The binder covered a long, mostly helical face of a four-helix bundle protein from Flavobacteriaceae. Leucines, alanines and a tyrosine formed the hydrophobic middle of this surface, with lysines and glutamates along its edges and a phenylalanine at one end. The binder, an 88-residue miniprotein, laid two helices against it. All structures and binding effects described here were computed, and none was measured.

Target sequence: MFSYEKLNVWQKARELSVKIYKSTKDFSSEEKFGLTSQMRRAAVSISSNIAEGTGRHSFKDKARFTEIAYSSALELLNQLILSKDLEFLSYEI

Starting binder sequence: QESLEPAAEILAALIELYGAIDEFQEEQKELQKKLDELQKKIVSVKDKEELEKKYEELVKNQDKIFKPVREKMVKMLDVIIAFIERAR

A model of the two together, with the target as the first chain:
Amino acid sequence: MFSYEKLNVWQKARELSVKIYKSTKDFSSEEKFGLTSQMRRAAVSISSNIAEGTGRHSFKDKARFTEIAYSSALELLNQLILSKDLEFLSYEI
Amino acid sequence: QESLEPAAEILAALIELYGAIDEFQEEQKELQKKLDELQKKIVSVKDKEELEKKYEELVKNQDKIFKPVREKMVKMLDVIIAFIERAR
């Protein structure tokens, strides 16, 4: 078992990636290379960069990959807000 | 209308994450500065054993710097997941 598999943040990022793929599955085919692709890439980037950071030796590299990971989370949040504003996603309170 | 309650949850999580990011950025800069200074001294000093031990101790304790930002990321990811689960 790799060390990053023990991190709660990695486990949540993995769960999020699955949900993003499922929630974007029915976006229009026009978004296949647009918002669907960008959201899926951003979601996978969170867990990928957490995992890569744990494999680095230097603290500087570990910190850099941590920054990429949380930047990807912020990017995904922006894309989710945009998906709601464009009515690709809708939800009830 | 439906966006107001999830937007408030997202905003609260975002505020916490940005706070943790700011603290992380300051702490990582300070730790990296200490590591760089120790590394320079280790290269230039004849008896470097004690400095190498201090360097290794800082590296071993680096997890204290990552943990708070990771915890706030988990909270943000939980809010994002809840947002998705309420959609569609």
């Amino acid at each position: 078992m790799f060390s990053y598999e023990k991190l709660n943040v990695w486990q949540k990022a993995r769960e999020l990636s699955v949900k993003i793929y499922k929630s974007t599955k029915d976006f229009s085919s026009e978004e296949k290379f647009g918002l669907t692709s960008q959201m899926r890439r951003a979601a996978v980037s969170i867990s990928s960069n957490i995992a890569e950071g744990t494999g680095r030796h230097s603290f500087k590299d570990k910190a850099r990959f941590t920054e990429i990971a949380y930047s990807s989370a912020l990017e995904l949040l922006n894309q989710l807000i945009l998906s709601k504003d464009l009515e690709f996603l809708s939800y009830e309170i | 209308q439906e966006s107001l309650e999830p937007a408030a949850e997202i905003l609260a999580a975002l505020i916490e994450l940005y706070g943790a990011i700011d603290e992380f950025q300051e702490e990582q800069k300070e730790l990296q500065k200490k590591l760089d200074e120790l590394q320079k001294k280790i290269v230039s000093v004849k008896d470097k054993e004690e400095l190498e031990k201090k360097y290794e101790e800082l590296v071993k304790n680096q997890d204290k710097i990552f943990k708070p930002v990771r915890e706030k990321m988990v909270k943000m990811l939980d809010v994002i997941i809840a947002f998705i689960e309420r959609a569609r």

Each mutant was made from and compared with the parent sequence, meaning the best design up to that point. Substitutions always refer to the binder, and target residues are marked as such.

## Mutant 1: F24Y+V69F+L77V

In the starting design, F24 lay against target A63, T66 and Y70, V69 against target Y70, and binder L77 against target K12, A13 and I46. Together the substitutions were predicted to destabilize the complex severely. No reliable binding pose emerged, and the damage could not be assigned to any one change.

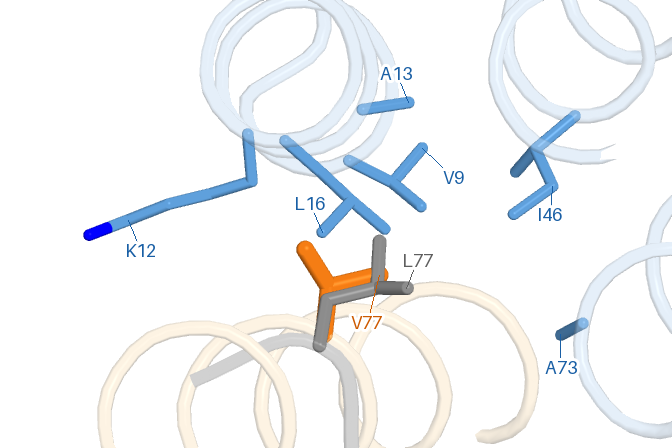
L77V near target K12, A13 and I46, with the old side chain in gray, the new one in orange and target residues in blue. Dashes in these pictures mark polar contacts in a single prediction; the discussion ignores those that don't recur across predictions.

## Mutant 2: M73F

M73, in the binder's second helix, sat among target V9, A69 and Y70. Predicted affinity fell with phenylalanine there. The binder could not be placed with confidence, but a rigid ring may suit this site less well than flexible methionine.

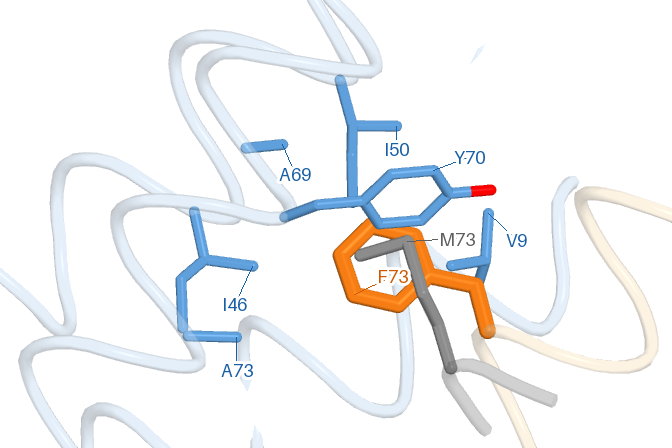
M73F among target V9, I46, A69 and Y70.

## Mutant 3: L77E

Binder L77, one turn further along, contacted target K12, A13 and I46. Glutamate caused a large drop in predicted affinity. The pose was uncertain, though burying a carboxylate beside alanine and isoleucine probably cost more than the nearby lysine could repay.

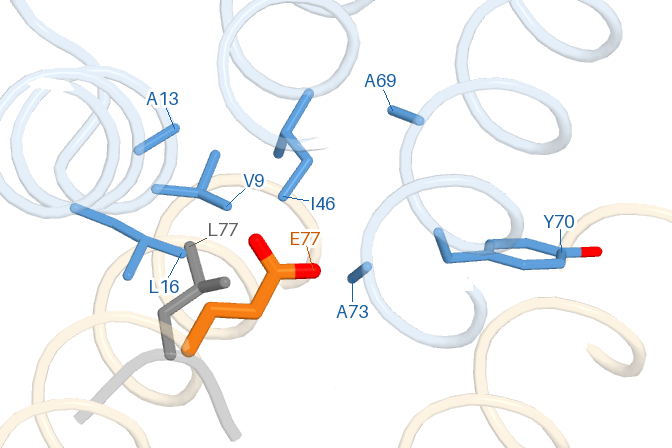
L77E overlaid on the parent's pose, near target A13, L16 and I46.

## Mutant 4: P6K

P6, early in the first helix, rested on target Y91. Lysine was predicted to destabilize the complex. With no dependable pose to inspect, loss of proline's packing against the aromatic ring was only a tentative explanation.

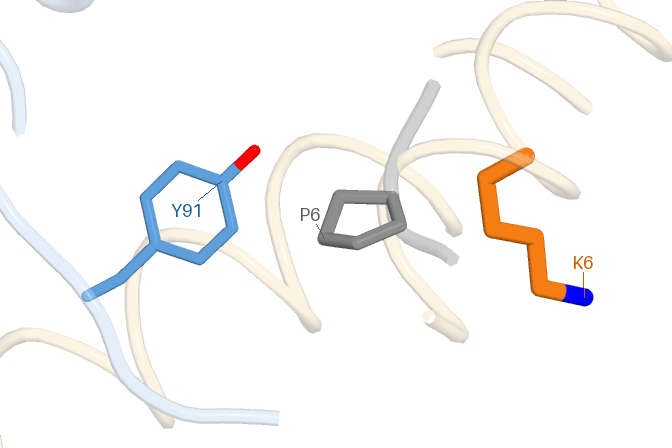
P6K overlaid on the parent's pose, beside target Y91.

## Mutant 5: L31F

L31, in the first helix, was one of several binder residues around target F59. Predicted affinity rose sharply, and this mutant became the parent sequence. F31 kept the same partner, while binder L14 and L17 gained contacts with target L77 and L74, respectively. The larger aromatic side chain probably covered target F59 better and may have helped seat the rest of the helix.

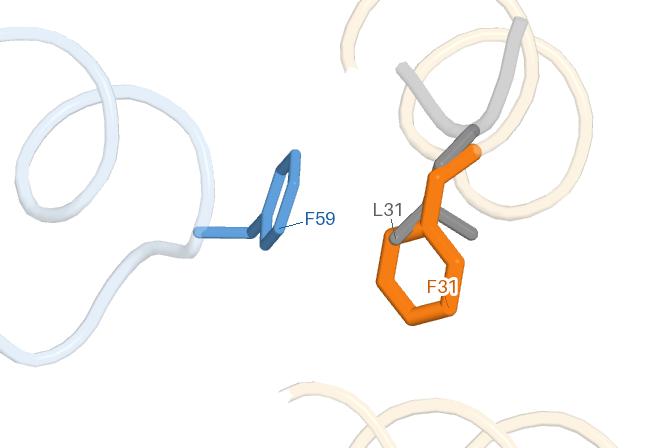
L31F beside target F59.

## Mutant 6: Q25N+E71K+R88N

Q25 only grazed target E67 and Y70, and E71 had no consistent partner. The terminal R88 made a backbone hydrogen bond with target S90 and leaned on target E92. The combination was predicted to stabilize the complex and was carried forward with L31F as the parent sequence. N25 remained marginal, K71 found no steady contact, and N88 merely brushed target S90 and E92, so the contacts did not explain the gain.

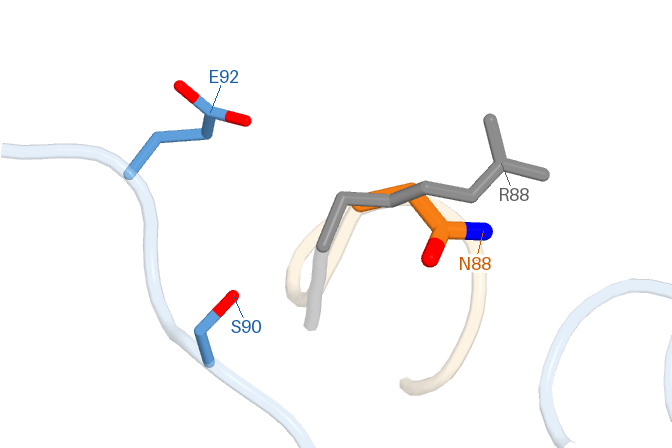
R88N near target S90 and E92.

## Mutant 7: M73F

In the new parent sequence, M73 still touched target V9, A69 and Y70. Predicted affinity again fell. F73 additionally reached target I46 and A73, and the binder's tail gained hydrogen bonds to target S23 and E92. However, binder L17, L77 and I80 lost contact with target L74, I46 and L80, respectively. The ring seemed to gain its packing at the expense of other residues.

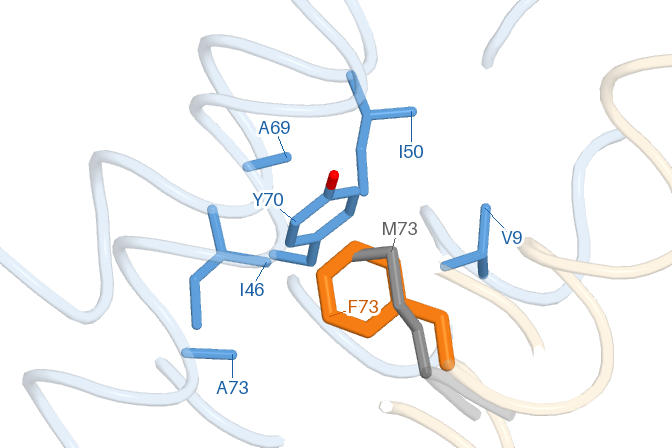
M73F with target V9, I46, A69, Y70 and A73.

## Mutant 8: L14K+L17A+E23K

On the first helix, L14 covered target L77 and L17 covered target L74, while E23 had no regular partner. This mutant was predicted to destabilize the complex greatly. K14 scarcely reached the target, K23 stayed unengaged, and A17 met target Y70 through packing and a backbone hydrogen bond, while F24 lost that tyrosine. Removing two leucines from a hydrophobic patch was a plausible cause, although neither change was tested alone.

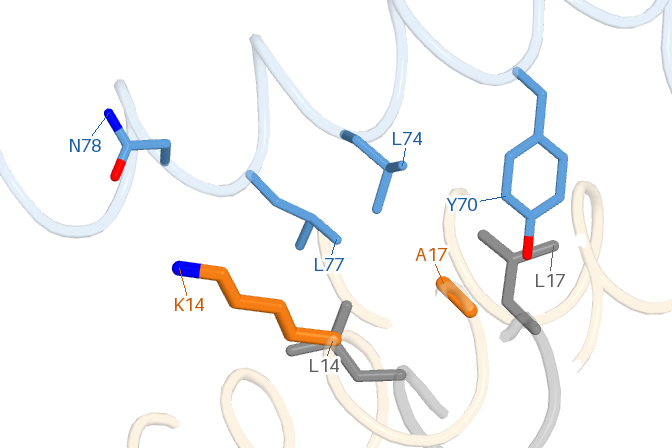
L17A and L14K near target Y70, L74, L77 and N78.

## Mutant 9: E85D

E85, near the binder's C-terminus, lay against target K19 and formed a salt bridge with it, close to the like charge of target E15. Predicted affinity was essentially unchanged, and the parent sequence was kept. D85 retained the salt bridge but lost both the packing and the close like charge, effects that may have cancelled.

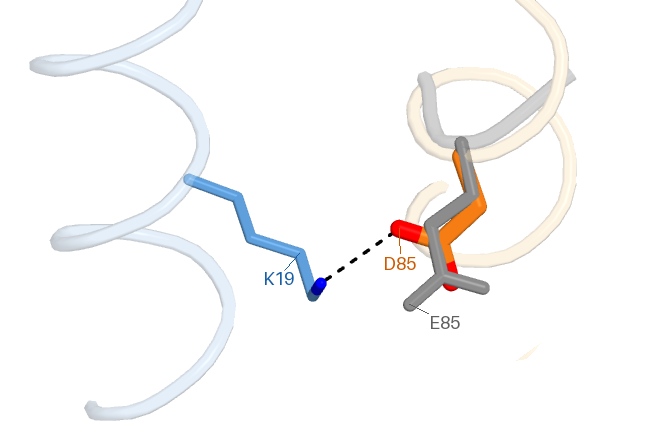
E85D beside target K19.

## Mutant 10: V74I+M76L+E85D

V74 contacted target N8 and V9, M76 contacted target L77, and E85 paired with target K19. The predicted stability of the complex stayed about level, so the substitutions were not adopted. I74 kept both partners and D85 kept the salt bridge, while L76 only skimmed target A73, L74 and L77. These positions appeared to tolerate conservative changes, at least in combination.

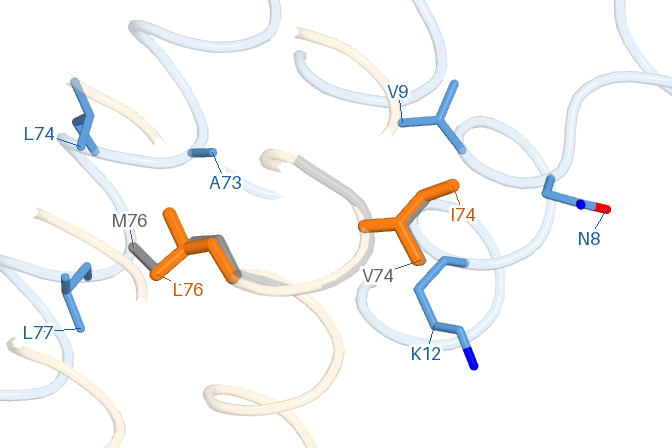
V74I and M76L near target N8, V9, L74 and L77.

## Mutant 11: L17A+M73F+I80L

L17 touched target L74, M73 touched target V9, A69 and Y70, and I80 touched target L16, L77 and L80. A steep fall in predicted affinity followed. A17 again engaged target Y70 as F24 lost it, F73 extended to target I46, I50 and A73, and the new leucine at binder position 80 missed target L80. M73F had been unfavorable alone, and the other changes probably added to its cost.

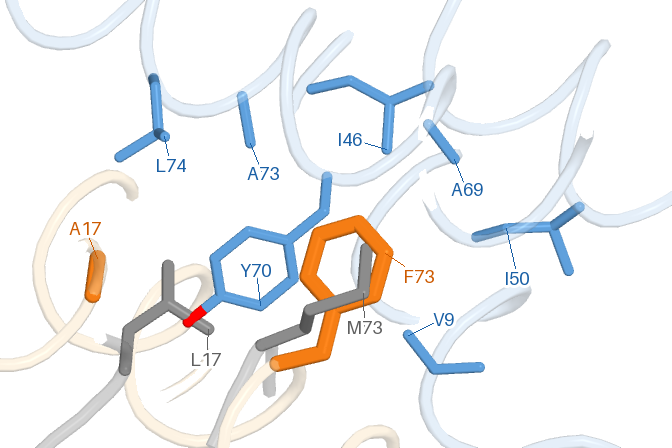
M73F and L17A among target V9, I46, I50, Y70 and L74.

## Mutant 12: I21L

I21, midway along the first helix, pressed against target Y70. Its replacement by leucine was predicted to destabilize the complex strongly. L21 contacted target E67 instead, F24 lost target Y70, and Q28 lost its hydrogen bond to target E67. New contacts elsewhere did not compensate. Because the two side chains are isomers, isoleucine's branching near the backbone was probably what suited the packing around the tyrosine.

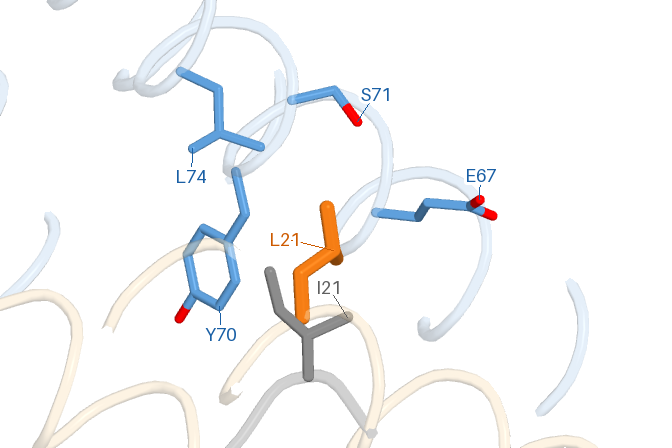
I21L with target E67, Y70, S71 and L74.

## Mutant 13: L14A+F66Y+I84F

L14 lay on target L77, F66 fitted among target F59, K62, A63 and T66, and I84 met target K19, I20 and L80. Predicted affinity dropped far below that of the parent sequence. No trustworthy pose was obtained. Lost packing at binder position 14, a buried hydroxyl at 66 and crowding at 84 were all possible causes.

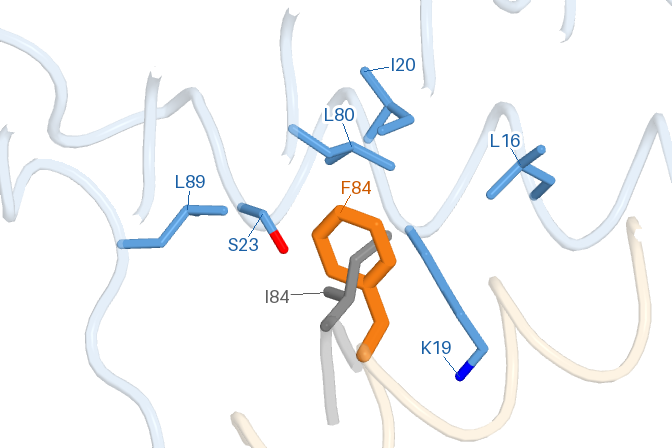
I84F near target K19, I20, L80 and L89.

## Mutant 14: Q32M+L77V+I84M

Q32 lightly touched target F59 and K60, binder L77 contacted target K12, A13 and I46, and I84 contacted target K19, I20 and L80. The prediction was a much less stable complex. M32 settled on target F59 and M84 kept its partners, but V77 touched target K12 and L16 without reaching A13 or I46. F24 also lost target Y70. Valine may have been too short for its site, though L77V was never tested alone.

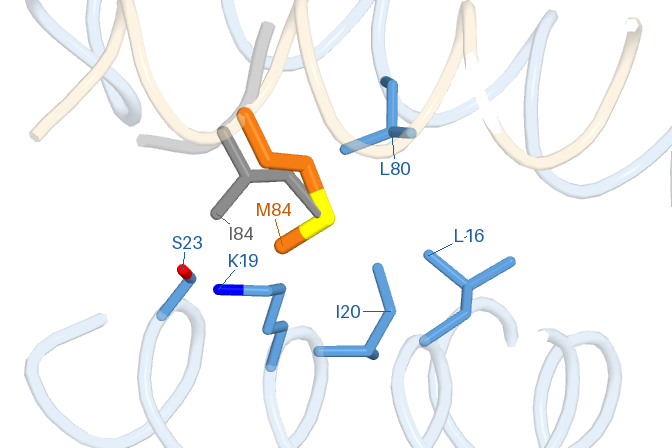
I84M among target L16, K19, I20 and L80.

## Mutant 15: Q28V

Q28, in the first helix, lay against target F59 and hydrogen-bonded to target E67. Valine left predicted affinity about the same and was not retained. V28 contacted target F59 and A63, suggesting that hydrophobic packing could stand in for the hydrogen bond.

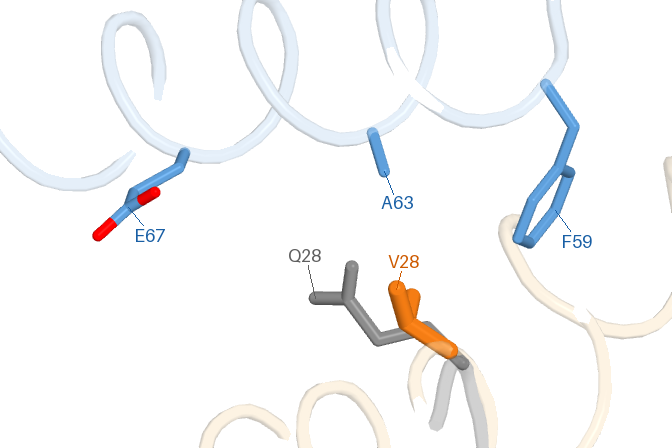
Q28V with target F59, A63 and E67.

## Mutant 16: R70D

R70, in the second helix, stretched across target L7 and V9. Aspartate was predicted to destabilize the complex by a wide margin. D70 kept only target V9, and the binder shifted. It gained contacts near its N-terminus, but L17 and Y18 left target L74 and F24 left target T66. Arginine's long aliphatic stem probably supplied packing that aspartate could not, and the charge reversal may also have mattered.

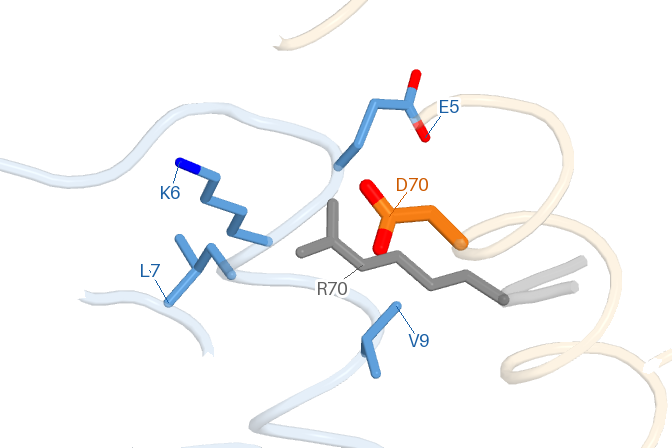
R70D near target E5, K6, L7 and V9.

## The best design and what the target favored

Mutant 6 was the best design overall. It carried Q25N+L31F+E71K+R88N, and its predicted affinity was far above that of the starting binder.

Final binder sequence: QESLEPAAEILAALIELYGAIDEFNEEQKEFQKKLDELQKKIVSVKDKEELEKKYEELVKNQDKIFKPVRKKMVKMLDVIIAFIERAN

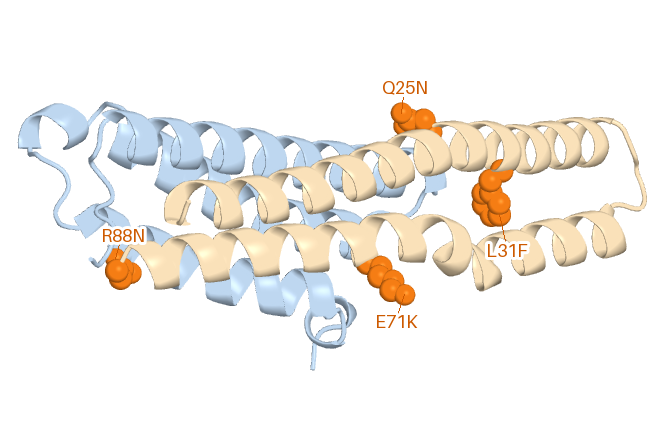
The final complex, with the target in pale blue, the binder in pale orange and the side chains changed by Q25N+L31F+E71K+R88N as orange spheres.

The predictions favored a continuous, closely fitted hydrophobic face across both binder helices. The clearest gain came from an aromatic residue at binder position 31 against target F59, which L35, I65 and F66 also surrounded. In the middle, the preferred binder had beta-branched isoleucine at 21, flexible methionine at 73 and F24 against target Y70, a contact lost in several of the poorest mutants. Leucine at 77 suited target A13 and I46, and the long arginine at 70 suited target L7 and V9. Binder L14, L17, I80 and I84 covered the target's leucines, although evidence for their importance came only from combined substitutions.

The edges allowed more choice. Binder position 28 accepted glutamine or valine, and either acidic residue at 85 paired with target K19. The predictions argued against acidic side chains at binder positions 70 and 77, lysine at 6, leucine at 21 and phenylalanine at 73, and less directly against shortening the leucines at 14, 17 and 77. Extra contacts at one position were a poor guide to predicted affinity when packing elsewhere was lost.